The starting design was a 79-residue minibinder whose two helices lay along a largely helical PE domain-containing protein from Mycolicibacterium.

The target sequence: MSGDAGVVRHLEVIAERIDALLARERADLEVSAAGDDEISRRVAKSLNRMAEEFSRSVNRGAAEIRGMAQALRPEERCEP

The starting binder: PSLSDIIKAANKVKAKEWVKELEKLIKKTKKFIKDVEKFIKDNAGKVSDSVIKTAEIAKKKLKIQLGILEQIKELVEVL

Modelled complex:
């Protein structure tokens, strides 16, 4: 019983840490699209695709970690 | 097996699948960084400074993404 509560808390902490890492990356990515010559356009396009794959995987994964925690959480059915 | 045991097993499968996805992204990111480094090395002094500066910026961004992916993988693979 108590082991599940520890696992739930660990999963929630992991999800929070992932969100913090992603928030830092978002700020840095906003600067990456500065180039406008031919080679810069090719690099920006490839970087953009990598950033999209990165964001998609991390956002989905963080949501899944939270879902894992929720699936193990003892049912809270009591209302205030 | 208990319902909790079943859920934990399913969670581990999902975590392992995401770790595999993260490993693929890490590999792609490392390859892209190496390609950009080679471009900079091969073309320094042969193309305009703005082209090299753009490539340097791309490398910096990719290294940040790589570090984040590796940290996330370490957090998740112990689940």
């Amino acid at each position: 019983m108590s082991g599940d509560a520890g696992v739930v808390r660990h999963l929630e902490v992991i999800a929070e840490r992932i969100d913090a890492l992603l928030a830092r990356e978002r700020a840095d990515l906003e600067v990456s699209a500065a180039g406008d010559d031919e080679i810069s356009r090719r690099v920006a396009k490839s970087l953009n695709r990598m950033a999209e794959e990165f964001s998609r995987s991390v956002n989905r994964g963080a949501a899944e970690i939270r879902g894992m925690a929720q699936a193990l959480r003892p049912e809270e059915r009591c209302e205030p | 097996p208990s319902l909790s045991d079943i859920i934990k097993a399913a969670n581990k499968v999902k975590a392992k699948e995401w770790v595999k996805e993260l490993e693929k992204l890490i590999k792609k990111t490392k390859k892209f960084i190496k390609d950009v480094e080679k471009f900079i090395k091969d073309n320094a002094g042969k193309v305009s400074d703005s082209v090299i500066k753009t490539a340097e910026i791309a490398k910096k961004k990719l290294k940040i993404q790589l570090g984040i992916l590796e940290q996330i993988k370490e957090l998740v693979e112990v689940l």

The binder's first helix ran from the target's D4 and M68 past M50 to I39, and its second returned along L47, F54 and I18. All structures and binding effects here came from computational prediction, with nothing measured in a laboratory.

The first design carried the binder edit F39G, and predicted affinity fell. F39 had rested against the target's I39, whereas glycine made no lasting contact. The binder's E21 also lost its bonds to target S57 and R60. Glycine probably cost both hydrophobic cover and helix stability.

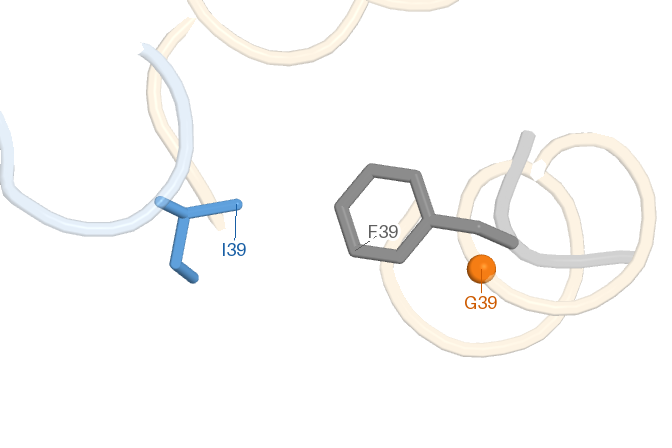
F39G beside target I39, with the old side chain gray, the new one orange and the target blue. These views use one predicted model apiece and draw its polar contacts as dashes; the discussion ignores those that don't recur across predictions.

With N11D, predicted affinity fell sharply. The asparagine had hydrogen-bonded to the backbone of target M68. Aspartate still touched M68 but lacked that bond and sat near the target's negative E64. Trading a hydrogen-bond donor for a repelling charge likely explained the loss.

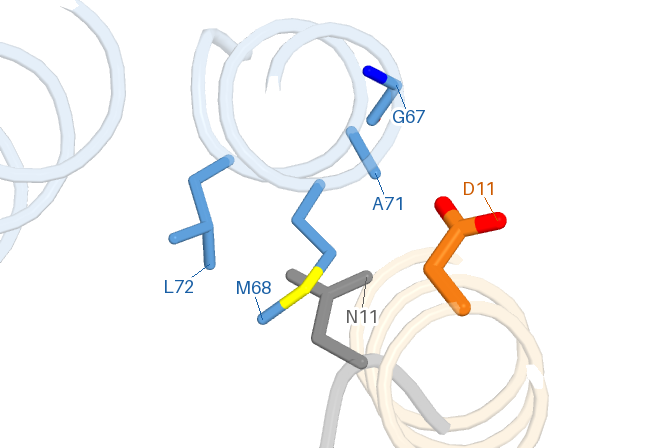
N11D with target G67, M68, A71 and L72.

T29Y/V51A brought a predicted gain. Threonine had only grazed target M50, while tyrosine hydrogen-bonded to its backbone and lay against both M50 and F54. Alanine kept contact with target I39 and added a backbone hydrogen bond to S40, and the binder's S48 and S50 bonded to target D37 and S40. Either edit could have helped, and together they became the parent sequence, the best so far and the base for further edits.

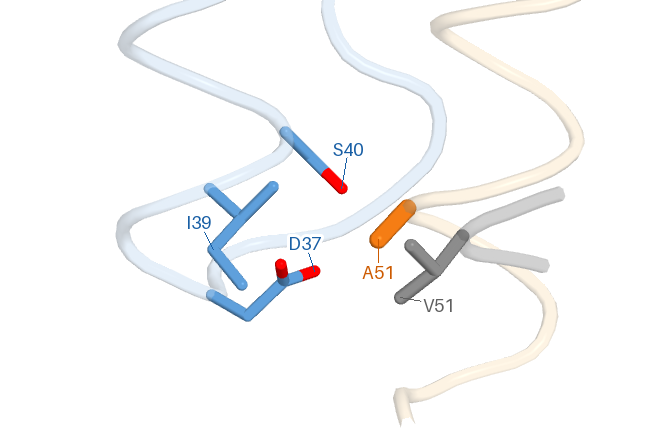
V51A with target D37, I39 and S40.

A58Y lowered predicted affinity. Alanine had touched target L47, and tyrosine reached V43 and A44 as well. But the binder's S50 lost hold of target A34 and D37, and its N11 lost the backbone bond to M68. The ring may have been too bulky for the chains to settle together.

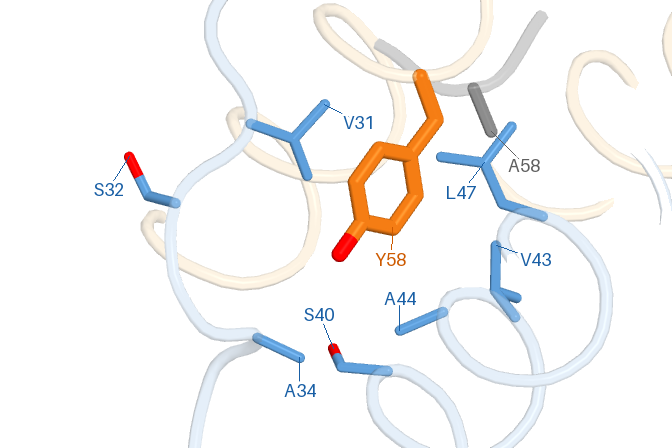
A58Y with target V31, A34, V43, A44 and L47.

A large predicted loss followed A55G/L79N. Glycine gave up a faint contact with target V43 and may have loosened the second helix. Leucine had covered target L11 and I14; asparagine kept I14 and hydrogen-bonded to H10, but left L11. A polar group plausibly suited that greasy patch poorly, though the two edits were not separated.

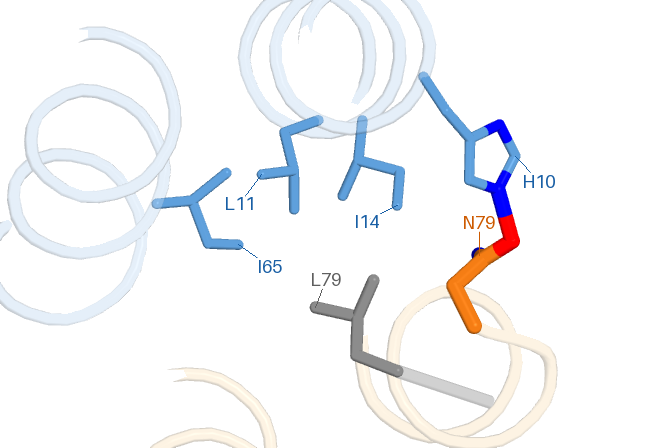
L79N with target H10, L11 and I14.

For F32K/S48P/I64V, predicted affinity rose. Phenylalanine had leaned on target S46 and M50, and lysine kept the M50 contact while hydrogen-bonding to S46, a sensible match for a partly polar surface. Proline replaced a hydrogen bond to target D37 with simple contact, perhaps stiffening the binder's loop. Valine, like isoleucine, just brushed target E25. All three edits entered the parent sequence, their shares of the gain unknown.

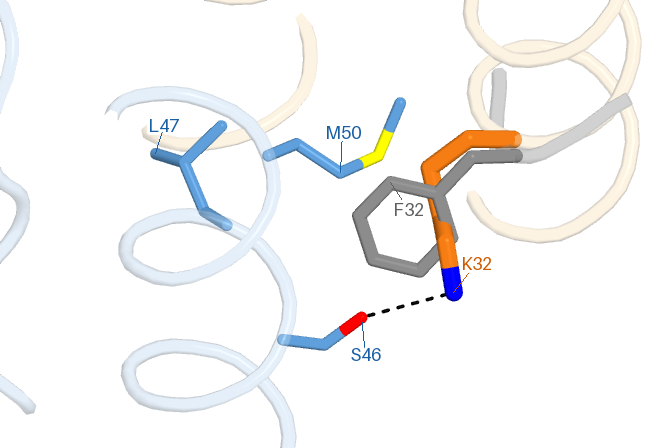
F32K with target S46, L47 and M50.

W18Y alone gave a predicted gain and was carried forward. Tryptophan had touched target I18, S57, G61 and I65, with hydrogen bonds to both the side chain and backbone of S57. Tyrosine retained only the backbone bond and the G61 contact. The contacts did not explain the improvement, although a smaller ring may have fitted more easily.

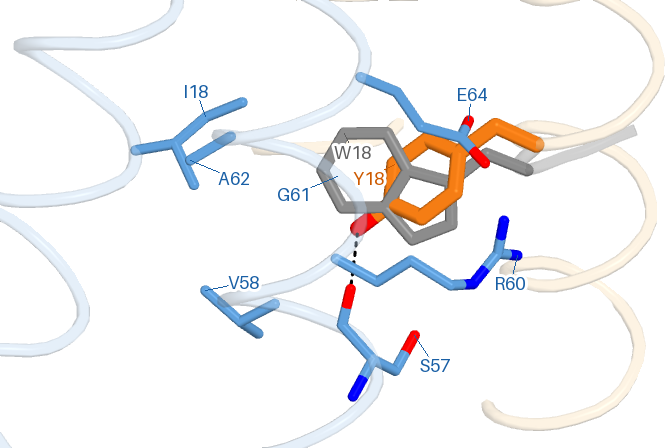
W18Y with target I18, S57, R60 and G61.

E21D/K53Y left predicted affinity about the same, so the parent sequence stayed. The shorter aspartate lost the hydrogen bond to target S57 but preserved the salt bridge with R60. Tyrosine met target A34 as lysine had. Keeping the charge pair may have been enough.

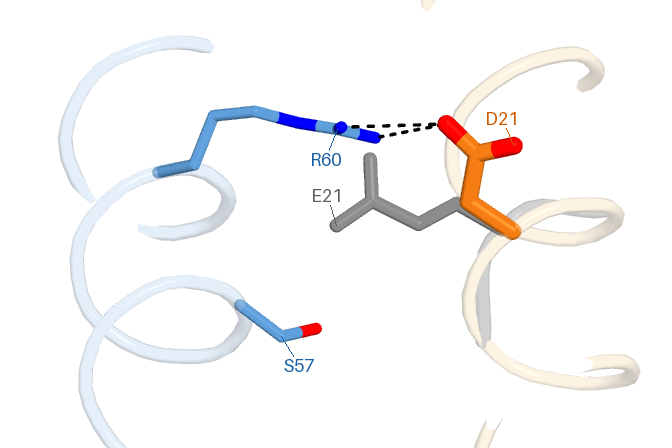
E21D with target S57 and R60.

Predicted affinity was lower with K53R/I72L. Arginine made weaker contact with target A34 than lysine had, while leucine met the same I18 and V58 as isoleucine. Elsewhere, the binder's L3 left target R77, and its E21 lost the bond to S57. Side-chain shape may have mattered, but neither edit could be singled out.

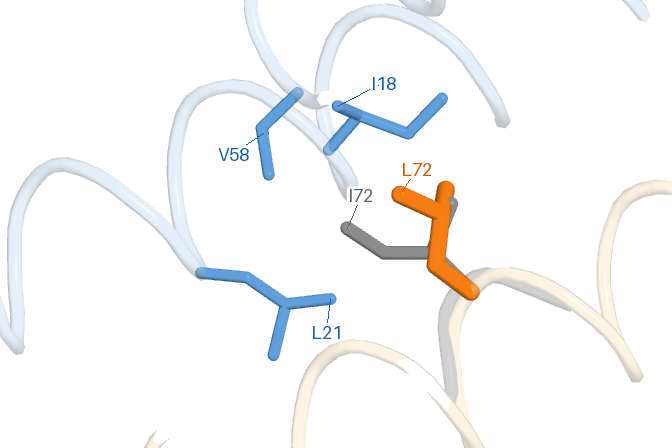
I72L with target I18, L21 and V58.

S4L/I68V/L75K made no real difference to predicted affinity and was set aside. Leucine swapped serine's hydrogen bond to target D4 for contact with R77. Valine stayed on target F54 while exchanging E25 for L21. Lysine put a positive charge near target R17, where leucine had nestled. These effects were either small or offset one another.

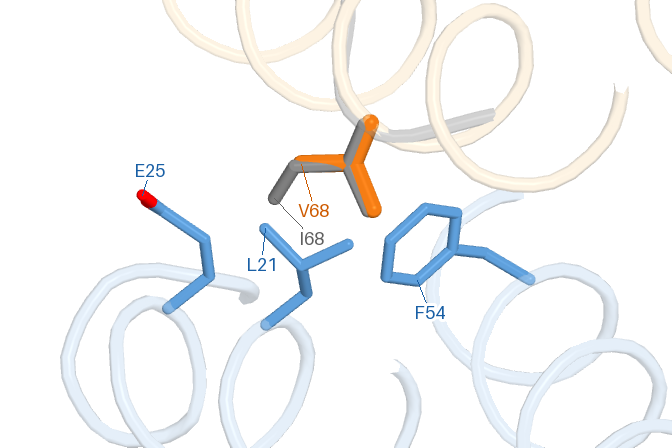
I68V with target L21, E25 and F54.

Predicted affinity also held steady with L22I/K28Q, which was not kept. Either side chain at binder position 22 only skimmed target S57. Glutamine gave up lysine's salt bridge to target E53 and most of its contact with M50, suggesting that this charge pair was dispensable.

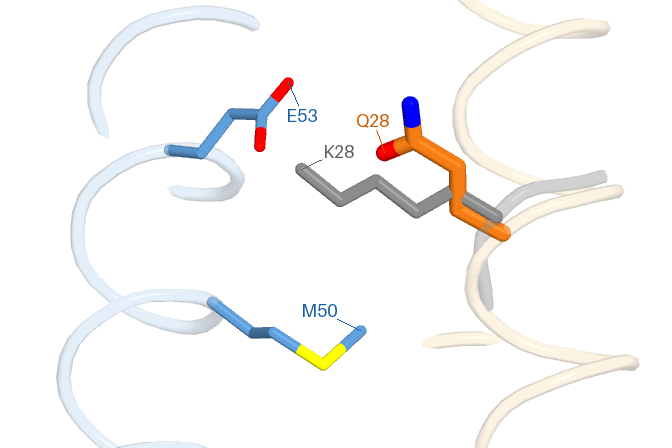
K28Q with target M50 and E53.

S4T/L25R produced neither a predicted gain nor a loss, leaving the parent sequence in place. Threonine hydrogen-bonded to target R77 instead of D4. Arginine added a salt bridge to leucine's contact with target E53 and reached S57. Exposed charge pairs compete with water, which may be why this one brought no evident benefit.

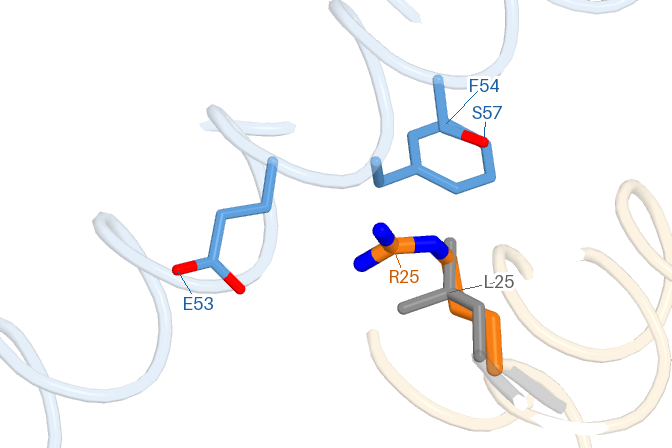
L25R with target E53, F54 and S57.

With Y29I/A51F/K53E, predicted affinity fell. Isoleucine still touched target M50 but lost tyrosine's backbone hydrogen bond and its reach to F54. Phenylalanine met target D37 and I39 without alanine's backbone bond to S40, and glutamate let go of A34. The binder's F39, V47 and P48 also lost their contacts, as though the larger ring had propped that end away, though any of the edits could have contributed.

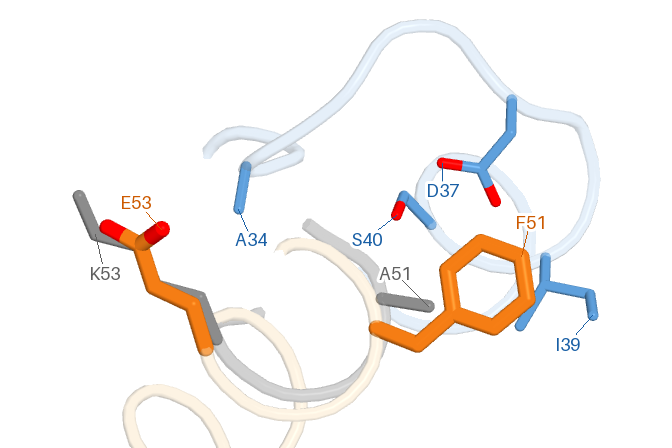
A51F and K53E with target A34, D37, I39 and S40.

K8N/N11W/P48K led to a steep predicted loss. Asparagine at binder position 8 forfeited lysine's salt bridge to target D4 and its contact with L72. Tryptophan touched target M68 without bonding to its backbone, while the new lysine met D37 as proline had. The lost polar bonds were the likeliest cause, and both replacements for the binder's N11 had now appeared in much poorer designs.

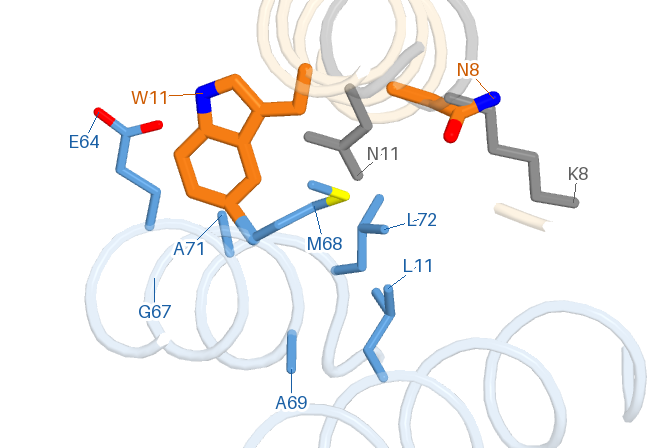
N11W and K8N with target E64, M68, A71 and L72.

After L75F, predicted affinity was essentially unchanged, and leucine was retained. Both side chains lay against target R17, so the extra bulk apparently found nothing further to grip.

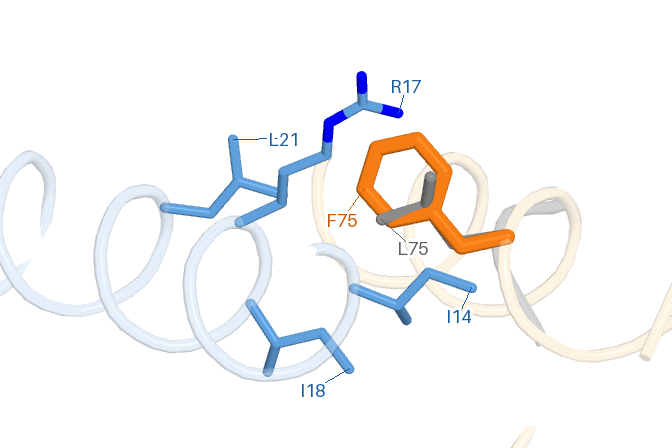
L75F with target I14, R17, I18 and L21.

Predicted affinity was far lower for L22A/K32E. Alanine remained at the fringe of target S57, and glutamate reproduced lysine's hydrogen bond to S46 and contact with M50. Farther away, the binder's L3, S4 and I7 lost their contacts with target R77, D4 and L72, respectively. The local contacts did not account for this; alanine may have weakened the binder's own core, or the reversed charge may have shifted the helix.

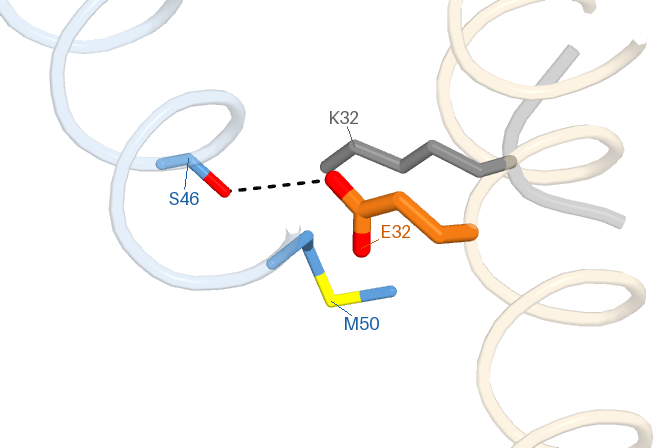
K32E with target S46 and M50.

The best design overall therefore combined W18Y/T29Y/F32K/S48P/V51A/I64V, with a confidently modelled interface and much higher predicted affinity than the start.

Its sequence was: PSLSDIIKAANKVKAKEYVKELEKLIKKYKKKIKDVEKFIKDNAGKVPDSAIKTAEIAKKKLKVQLGILEQIKELVEVL

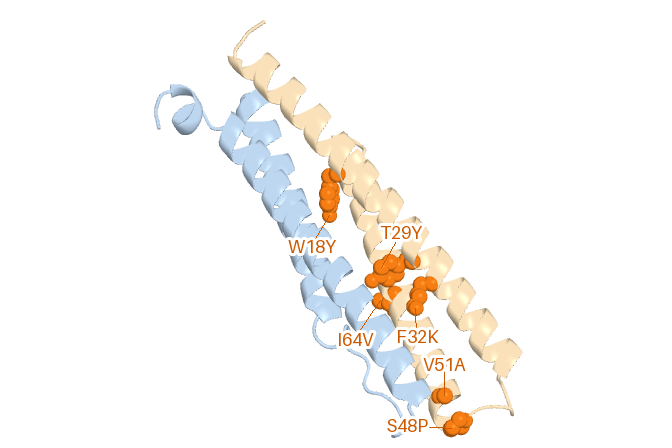
The whole final complex, with the target pale blue, the binder pale orange and the changed side chains as orange spheres.

So what did this target want? The predictions favored hydrophobic cover along its length: binder F39 over target I39, I72 over I18 and V58, and L79 over L11 and I14. They also favored hydrogen bonds to the target's backbone, from binder N11 to M68, Y18 to S57 and Y29 to M50. Of these three, Y18 was the one introduced as a lone edit.

The preferred binder had small side chains at positions 51 and 58, lysine at 8 and 32, and an acid at 21 facing target R60, although most of that evidence came from combined edits. Binder position 75 accepted a ring, and making or breaking salt bridges to target E53 appeared to matter little. The predictions argued against an acid at binder position 11, glycine at 39 and tyrosine at 58, and more tentatively against glycine at 55, bulk at 51, a polar residue at 79, and pairing alanine at 22 with an acid at 32.